An antibody Fv against a helix-turn-helix regulator

The surface this antibody covers runs along a helix rich in basic side chains, through a short loop, and onto neighboring helices. It belongs to a helix-turn-helix transcriptional regulator from Lactobacillales.

Target sequence: MYKYLTEVNFEKNSLEYKNILVKLGKNIKHHRIEQDYSLTDVSVMTDISTSYLSKLENGKAPKPSVYTFLKICIAIKMEPRLLFNKVNLFLL

Starting design: VH: QVQLVESGAEVKKPGSSVKVSCKASGGSIRTYEISWVRQAPGQGPEWMGGIIPILDTTKYAPKFQGRVTITADDFAGTVYMELSSLRSEDTAMYYCAKVDYTDDNTFFFVWGKGTTVTVSS VL: QSVLTQPPSVSAAPGQKVTISCSGSSSNIGRGDVSWYQQLPGTAPKLLIYDNDYRPSGIPDRFSGSKSGTSATLGITGLQTGDEADYYCGTGDRSLNEPGVFGGGTKLTVL

Predicted structure:
């Protein structure tokens, strides 16, 4: 039954991709709050606007890049592997 | 984690004003939104407004717009809320809270102990 | 009356499970995230859950949250007498232009 993996359209307005972006954003947000960083703190450290950071944390940021995620992880002392916590592509 | 302590309880006459302070210890509040929330006896909390001290950016609930003023002391780690034209319906417990926001939402992750404002004739 | 509706009270025996509902609309719960607060008698509210289902550090896993459509639910298992408190849901409301709106509260009695 491995054929299930070929039915996922990951690029085309996929709900699966959108849900993953929300999970990535929430993992950042939860770590930021636990480390006691405000959006303003992260904005100053990364030179990213608080508006964009807020959208990113809610999975709504346009064209998020690996570079952007890594800058944020450095600012909030987050190991990059934690960005993908509880992300499961096979049990969506 | 920061602790928040509001100034002492107040008894006020109708038509007067009250100014309550919220002092932080054990951490900084300068980059956070600090909100004021009140709770009348037997009722749920009611958001009044907030400030981000370093930005001097304020927001007010429409119900309180024009009667509430929120300010911050940049150096003392203190936030103030002044409520004017007091009436008996303003009798409540008043809290300051450290908040985080995304889009239009706010959640309140550190609350002060609260202080009572009583408005009686 | 709050735009977020909670039952006025719920009760259960120690060790049992209870759920507390929070009913809203498309202008609040339907578009935003829900938080839950515990208020023990004579104390300030305390955050239990934010982002619908996330427990901050220090909140026992017997507290849980979920959201579906325009409704949210707080679940409490293994009830203890120390859980006797008022519980509030919170979220933003776009039509009221308020980022922090709370329910009227639910009084939990542990018998």
């Amino acid at each position: 039954m491995y054929k299930y993996l070929t039915e996922v359209n990951f690029e085309k307005n996929s709900l699966e991709y959108k849900n993953i972006l929300v999970k990535l954003g929430k993992n950042i947000k939860h770590h930021r709050i636990e480390q006691d960083y405000s959006l303003t703190d992260v904005s100053v450290m990364t030179d990213i606007s608080t508006s964009y950071l807020s959208k990113l944390e809610n999975g709504k940021a346009p064209k998020p890049s690996v570079y952007t995620f890594l800058k944020i992880c450095i600012a909030i002392k987050m190991e990059p592997r934690l960005l993908f916590n509880k992300v499961n592509l096979f049990l969506l | 984690q920061v602790q928040l302590v509001e100034s002492g309880a107040e008894v006020k006459k109708p038509g007067s004003s009250v100014k309550v302070s919220c002092k932080a210890s054990g951490g900084s509040i300068r980059t956070y939104e600090i909100s004021w929330v009140r709770q009348a006896p037997g009722q749920g909390p009611e958001w009044m407004g907030g400030i981000i001290p370093i930005l001097d950016t304020t927001k007010y609930a429409p119900k309180f717009q024009g009667r509430v003023t929120i300010t911050a002391d940049d150096f003392a780690g203190t936030v103030y809320m002044e409520l004017s034209s007091l009436r008996s319906e303003d009798t409540a417990m008043y809290y300051c809270a450290k908040v985080d926001y995304t889009d239009d939402n706010t959640f309140f992750f550190v609350w002060g102990k609260g202080t009572t404002v009583t408005v009686s004739s | 009356q709050s735009v977020l509706t909670q039952p006025p009270s719920v009760s259960a025996a120690p060790g049992q499970k209870v759920t507390i509902s929070c009913s809203g609309s498309s202008s609040n719960i339907g578009r935003g995230d829900v938080s839950w607060y515990q208020q023990l008698p004579g104390t300030a509210p305390k955050l239990l859950i934010y982002d619908n289902d996330y427990r901050p550090s220090g909140i026992p896993d017997r507290f849980s949250g979920s959201k579906s459509g325009t409704s949210a639910t707080l679940g409490i298992t293994g009830l203890q007498t120390g859980d006797e408190a008022d519980y509030y849901c919170g979220t933003g409301d776009r039509s009221l232009n308020e980022p922090g709106v709370f329910g009227g509260g639910t009084k939990l009695t542990v018998l």

All structures here are models, and every verdict on binding is computed from them rather than measured. Numbering is sequential along each chain, with no antibody scheme applied. Binder residues carry VH or VL, and unlabelled residues belong to the target. Each trial mutates the best design so far, the incumbent, and is compared with it.

Q: VH T31 hydrogen bonds to S38 and D41 and rests against T40, VH I54 grazes T40, and VL Y54 lies against H30. What follows from VH T31N, VH I54L and VL Y54A?

A: The trio is predicted to diminish binding sharply, and the starting design stays. No reliable pose emerges. Alanine removes the ring that meets H30, a plausible cost, but the three effects cannot be separated.

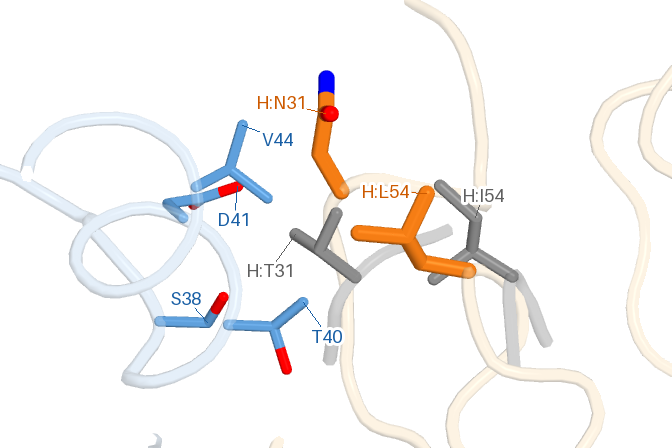
VH T31N and VH I54L near S38, T40 and D41, with old side chains gray, new ones orange and target residues blue. Dashes in these pictures mark polar contacts in a single prediction; the discussion ignores those that don't recur across predictions.

Q: VH D100 forms a salt bridge with R32 and touches I33, though it sits near the like-charged E57. Framework residue VL Y50 covers H30 and I33, and the backbone of VL S57 bonds to E34. How do VH D100N, VL Y50H and VL S57D fare?

A: They are predicted to diminish binding greatly and are dropped. The model cannot place this variant with confidence. Removing the charge opposite R32 and adding an acid beside E34 may both contribute.

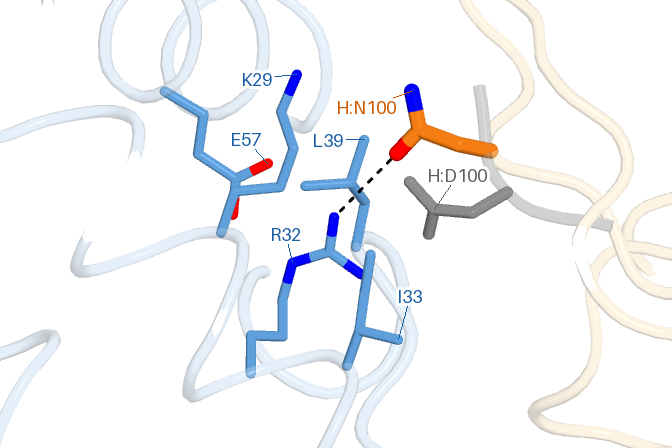
VH D100N with K29, R32, I33 and E57.

Q: VL D51, in CDR-L2, makes salt bridges with K26 and K29 and a hydrogen bond to H30. What if VL D51N joins VH D100N, opposite R32, and VL Y54T, opposite H30?

A: Again the set is predicted to diminish binding steeply, with no dependable pose. Asparagine keeps the shape of aspartate without its charge, so this basic helix probably misses its acidic partners.

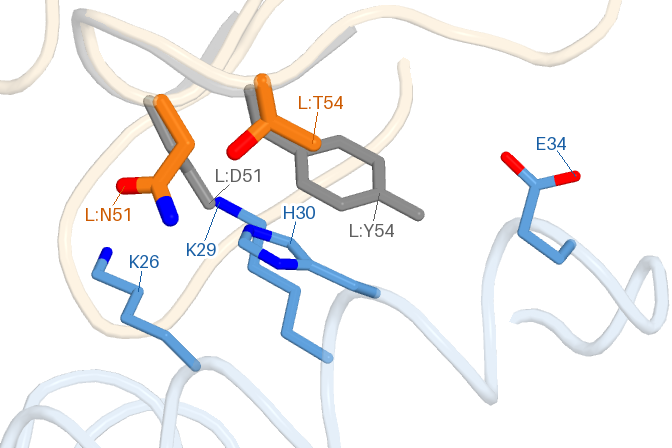
VL D51N and VL Y54T, laid onto the earlier design's pose, with K26, K29 and H30.

Q: VH Y32, in CDR-H1, nestles against the loop of D36, Y37 and S38 and hydrogen bonds to its backbone. What does VH Y32H do alongside VH D100R, which replaces the partner of R32?

A: The pair is predicted to diminish binding and is discarded. Histidine keeps only part of the hold on the loop, the new arginine faces the like charge of R32, and VL D33 loses its salt bridge to K26. Repulsion from R32 is a likely culprit.

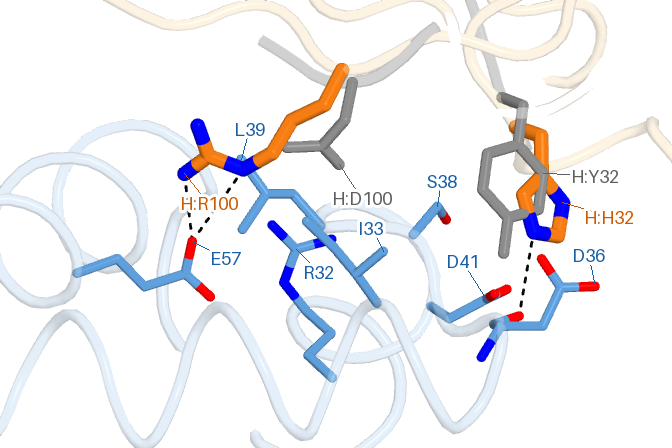
VH Y32H and VH D100R with R32, D36 and S38.

Q: VL D51 holds K26 and K29, while VL Y54 leans on H30. Can acid and ring trade places, through VL D51Y and VL Y54D?

A: The swap is predicted to diminish binding severely, and no convincing complex forms. Although net charge is unchanged, the lysines seem to need the acid in a particular place.

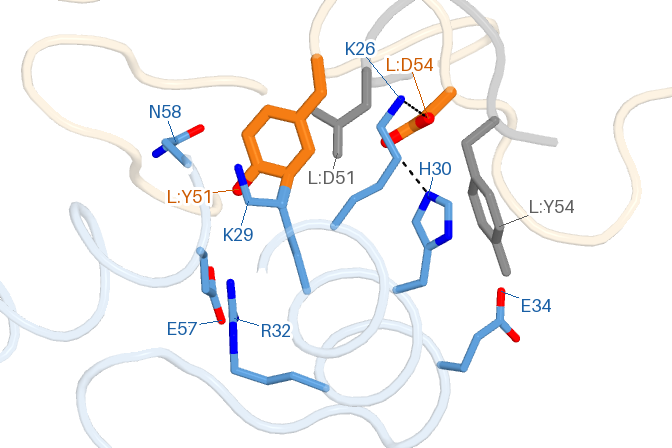
VL D51Y and VL Y54D with K26, K29 and H30.

Q: VL P56 only brushes E34. What comes of VL P56F with VL Y54E, which replaces the ring against H30?

A: This too is predicted to diminish binding, so the incumbent stands. The glutamate and VL D53 both form salt bridges to K26, and the phenylalanine just reaches I33. However, the ring's contact with H30 goes, VH D100 leaves I33, and VH D103 lets go of S54 and K60. The new ion pairs apparently fail to repay those losses.

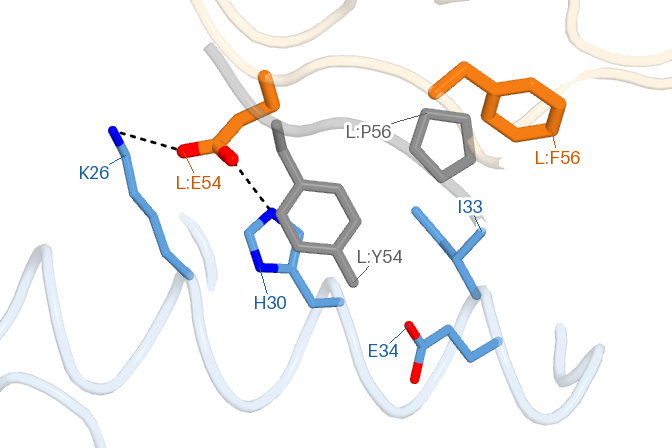
VL Y54E and VL P56F with K26, H30, I33 and E34.

Q: Consider two conservative mutations, VL Y50F over H30 and I33, and VL D51N opposite K26 and K29. What is their effect?

A: Together they are predicted to diminish binding drastically and are set aside. The pose is uncertain, but the lost charge is a stronger suspect than the lost hydroxyl, since VL Y50 serves mainly as a packing surface.

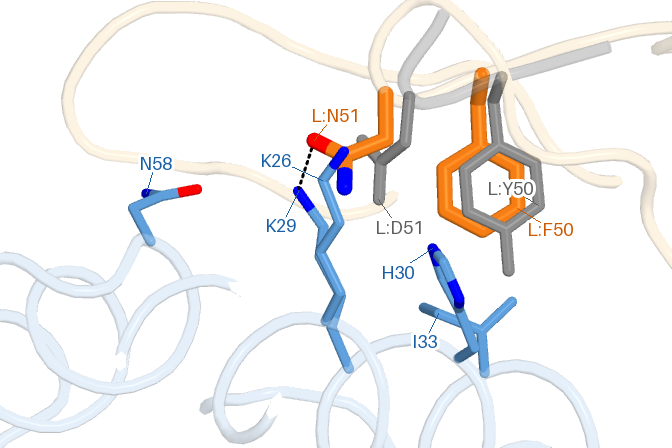
VL D51N and VL Y50F with K26, K29, H30 and I33.

Q: VH L55, in CDR-H2, has no lasting contact with the target. What if VH L55Y accompanies VL Y50F and VL D51S, at those same sites on the basic helix?

A: The combination is predicted to diminish binding and is not kept. The new tyrosine reaches T40, the phenylalanine still covers H30 and I33, and serine bonds to H30. The salt bridges from this position to the lysines vanish, which probably outweighs the added packing.

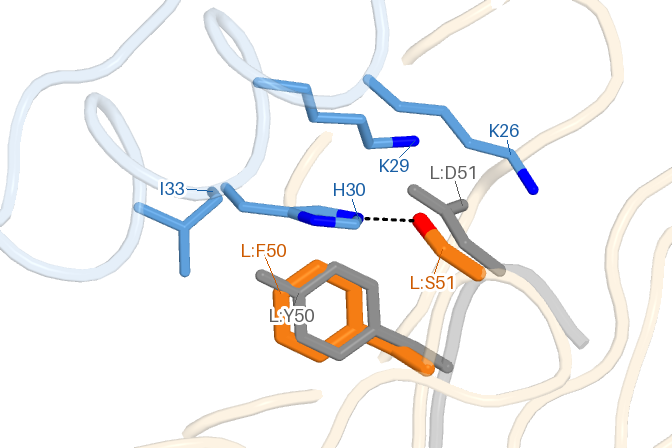
VL D51S and VL Y50F with K26, K29, H30 and I33.

Q: VH L55 stands clear of the target, and VL S57 meets E34 through its backbone. How about VH L55I with VL S57D?

A: These mutations are predicted to diminish binding, leaving the incumbent in place. Isoleucine finds no contact either. Aspartate preserves the backbone bond but presses a negative charge against E34, the likely penalty.

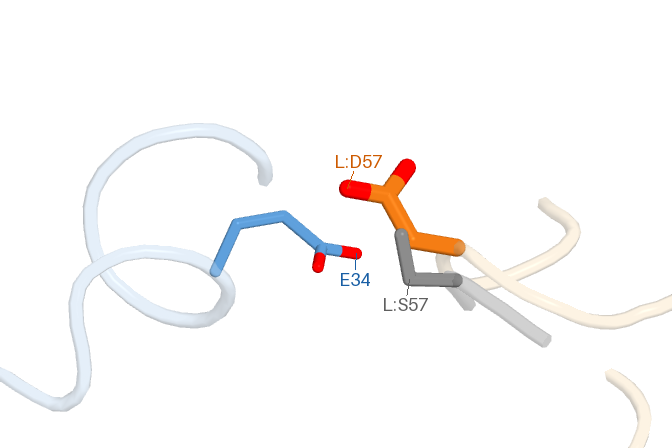
VL S57D beside E34.

Q: VH Y101, in CDR-H3, skims L39. What happens when VH Y101R is paired with VH L55F, at the position that makes no steady contact?

A: The pair is predicted to boost binding, and this variant becomes the incumbent. Phenylalanine settles against T40, while arginine still only skims L39. VH N105 gains a hydrogen bond to N58, and VH D103 loses K60. A ring may reach the threonine where leucine falls short, though neither mutation is tested alone.

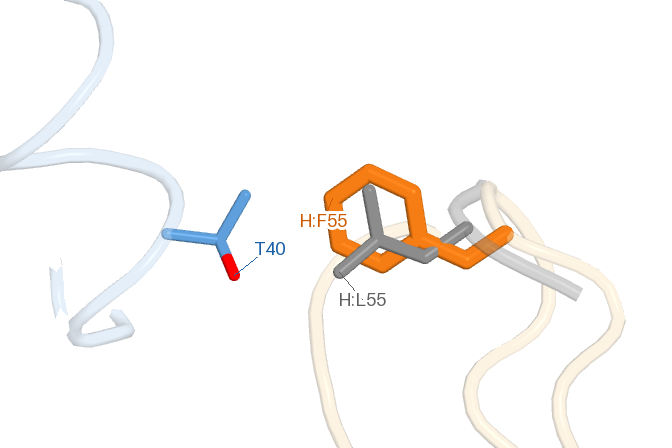
VH L55F beside T40.

Q: Now VH F55 touches T40, VH R101 is near L39, and VL D51 still holds the lysines. Where do VH F55Y, VH R101E and VL D51T lead?

A: They are predicted to diminish binding and go no further. Tyrosine stays on T40, glutamate makes no steady contact, and threonine retains only the bond to H30. VH T102 gains a hydrogen bond to K29 as VH F107 slips off it. Once more, the missing salt bridges offer the simplest explanation.

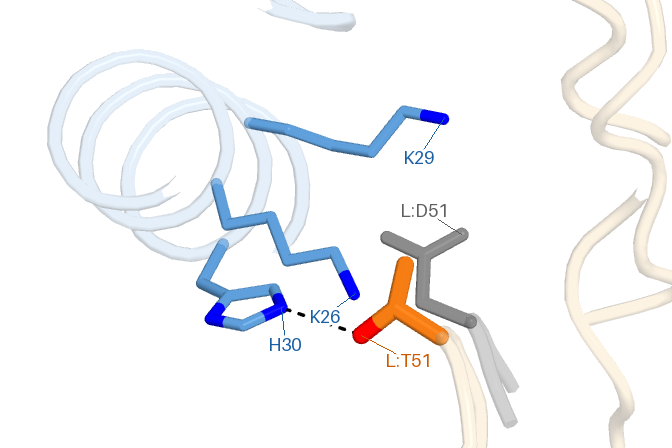
VL D51T with K26, K29 and H30.

Q: VH Y32 grips the loop from D36 to S38, and VH T102 now lies against S54. What do VH Y32H and VH T102S bring?

A: This variant is predicted to boost binding, and both mutations carry forward. Histidine touches D36 and S38 without the old hydrogen bonds, and serine only grazes S54 and N58, so the contacts do not explain the gain. The result does suggest that VH D100R was the trouble when this histidine appeared earlier.

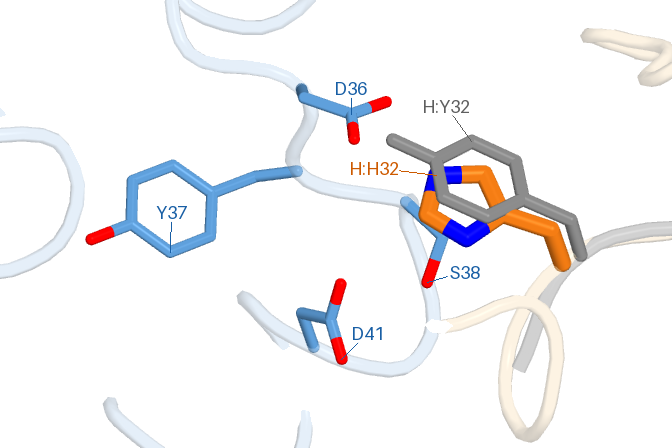
VH Y32H with D36, Y37 and S38.

Q: VH F55 rests on T40, whereas VL G92 in CDR-L3 has no steady partner. What about VH F55Y with VL G92S?

A: Predicted binding is essentially unchanged, and the incumbent remains. Tyrosine meets T40 as phenylalanine does, and serine stays out of contact. Either ring appears acceptable here.

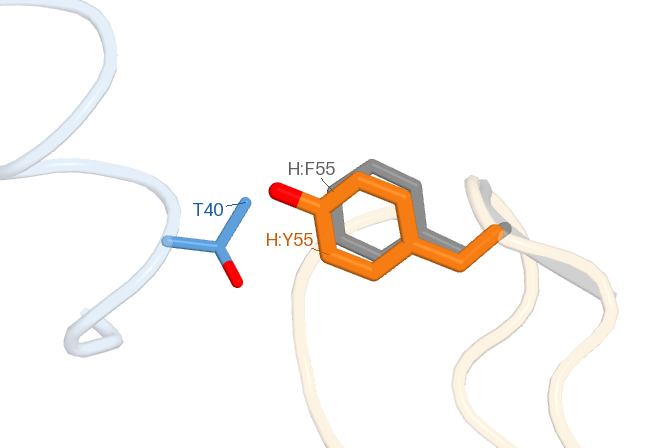
VH F55Y beside T40.

Q: What if that same VH F55Y, at T40, comes with VL Y54L, replacing the ring on H30?

A: The change is predicted to diminish binding heavily and is rejected. Tyrosine still meets T40, but leucine leaves H30 and only brushes K26. VL Y50 trades its packing on H30 for a hydrogen bond, and K26 switches from VL D33 to VL D53. Since VH F55Y seems harmless in the previous trial, VL Y54L is the probable cause.

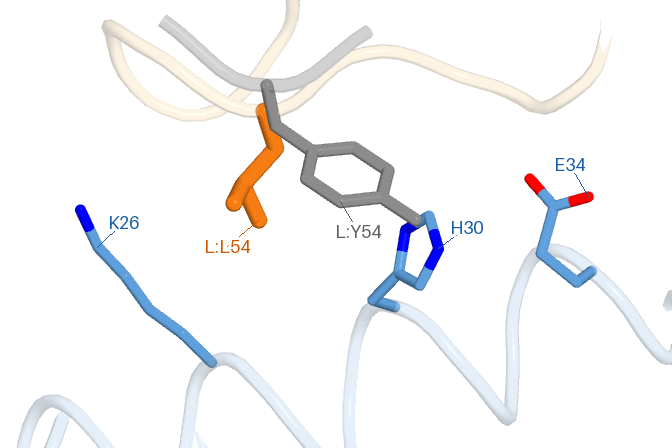
VL Y54L with K26, H30 and E34.

Q: VL Y50 spans H30 and I33, next to VL D51 and its lysine partners. How does the design take VL Y50L with VL D51N?

A: They are predicted to diminish binding by a wide margin, so neither is kept. Leucine scarcely reaches H30, asparagine keeps only the hydrogen bond to it, and VL D33 loses K26. Both packing and charge pairing suffer, which likely explains the size of the drop.

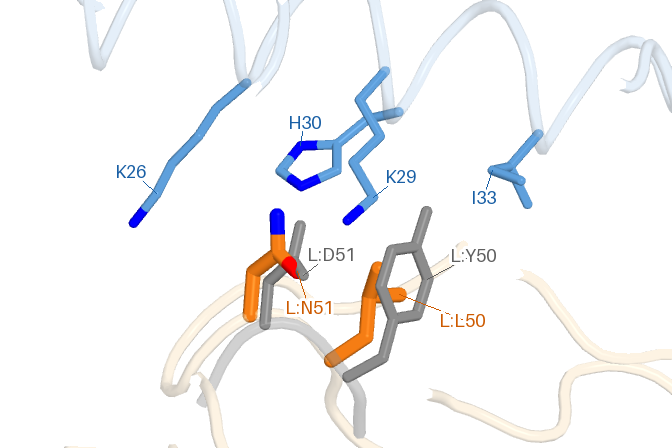
VL D51N and VL Y50L with K26, K29, H30 and I33.

Q: In CDR-H3, VH F107 lies against K29 and I33, and VH F109 brushes D36. VL R94 makes no steady contact. What results from VH F107V, VH F109L and VL R94I?

A: The three are predicted to boost binding and pass into the incumbent. Valine withdraws from the target, leucine takes up contact with I33, and isoleucine has no steady partner. Smaller side chains may fit better around I33, and shedding an arginine may suit a basic surface, but no mutation can claim the credit alone.

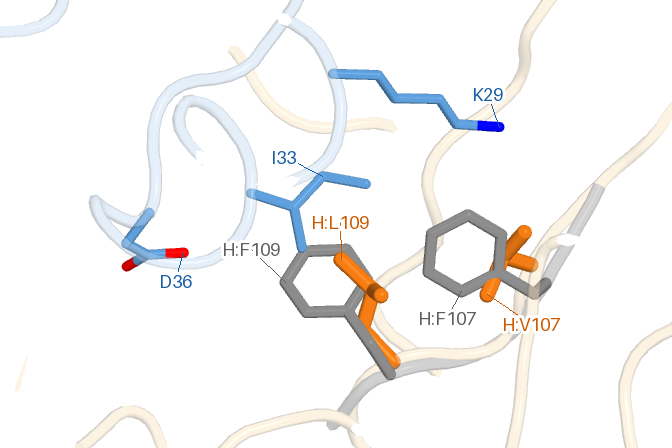
VH F107V and VH F109L with K29, I33 and D36.

Q: VH T31 bonds to S38 and D41 and touches T40, while VL D33 pairs with K26. What do VH T31D and VL D33E do?

A: They are predicted to diminish binding, and the incumbent holds. Glutamate preserves the salt bridge to K26. Aspartate keeps the backbone bond to S38 but replaces the hydrogen bond to D41 with a meeting of like charges, probably the main cost.

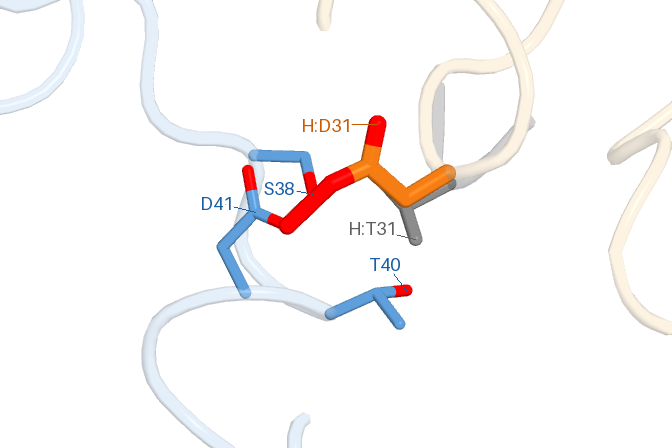
VH T31D with S38, T40 and D41.

Q: VH T31 engages S38, T40 and D41, VH F55 also meets T40, and VL Y50 covers H30 and I33. What follows from VH T31S, VH F55L and VL Y50F?

A: Binding is predicted to stay about level, so the incumbent is retained. Serine and phenylalanine reproduce the old contacts, while leucine only grazes T40. Unless effects cancel, the ring on T40 matters little in this setting, and the hydroxyl of VL Y50 is dispensable.

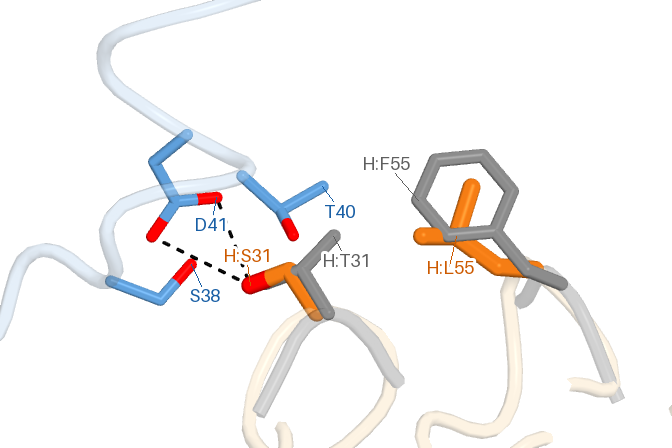
VH T31S and VH F55L with S38, T40 and D41.

The best design overall carries VH Y32H, VH L55F, VH Y101R, VH T102S, VH F107V, VH F109L and VL R94I. Its modelled interface is confident, and it is predicted to bind far better than the starting design.

Final design: VH: QVQLVESGAEVKKPGSSVKVSCKASGGSIRTHEISWVRQAPGQGPEWMGGIIPIFDTTKYAPKFQGRVTITADDFAGTVYMELSSLRSEDTAMYYCAKVDRSDDNTVFLVWGKGTTVTVSS VL: QSVLTQPPSVSAAPGQKVTISCSGSSSNIGRGDVSWYQQLPGTAPKLLIYDNDYRPSGIPDRFSGSKSGTSATLGITGLQTGDEADYYCGTGDISLNEPGVFGGGTKLTVL

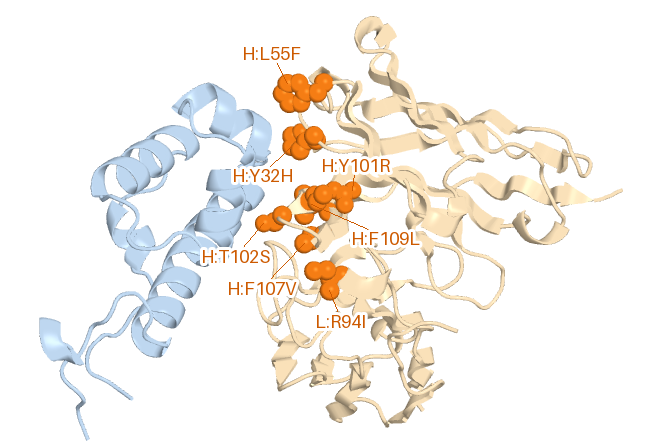
The whole final complex, with the target pale blue, the binder pale orange and side chains that differ from the start as orange spheres.

What does this target want? The predictions favor acids facing its basic helix: VL D51 for K26 and K29, VL D33 for K26, and VH D100 for R32. They favor aromatic rings at VL Y50 and VL Y54 around H30, with nonpolar contact on I33 from VL Y50 and VH L109. On the loop side, VH K98 pairs with D36, VH H32 meets S38, and a small hydroxyl side chain at VH 31 suits D41. A ring at VH 55 reaches T40 but seems optional. The predictions argue against neutralizing or moving the acid at VL 51, giving up the VL rings, or placing a positive charge beside R32 or a negative one beside E34 or D41.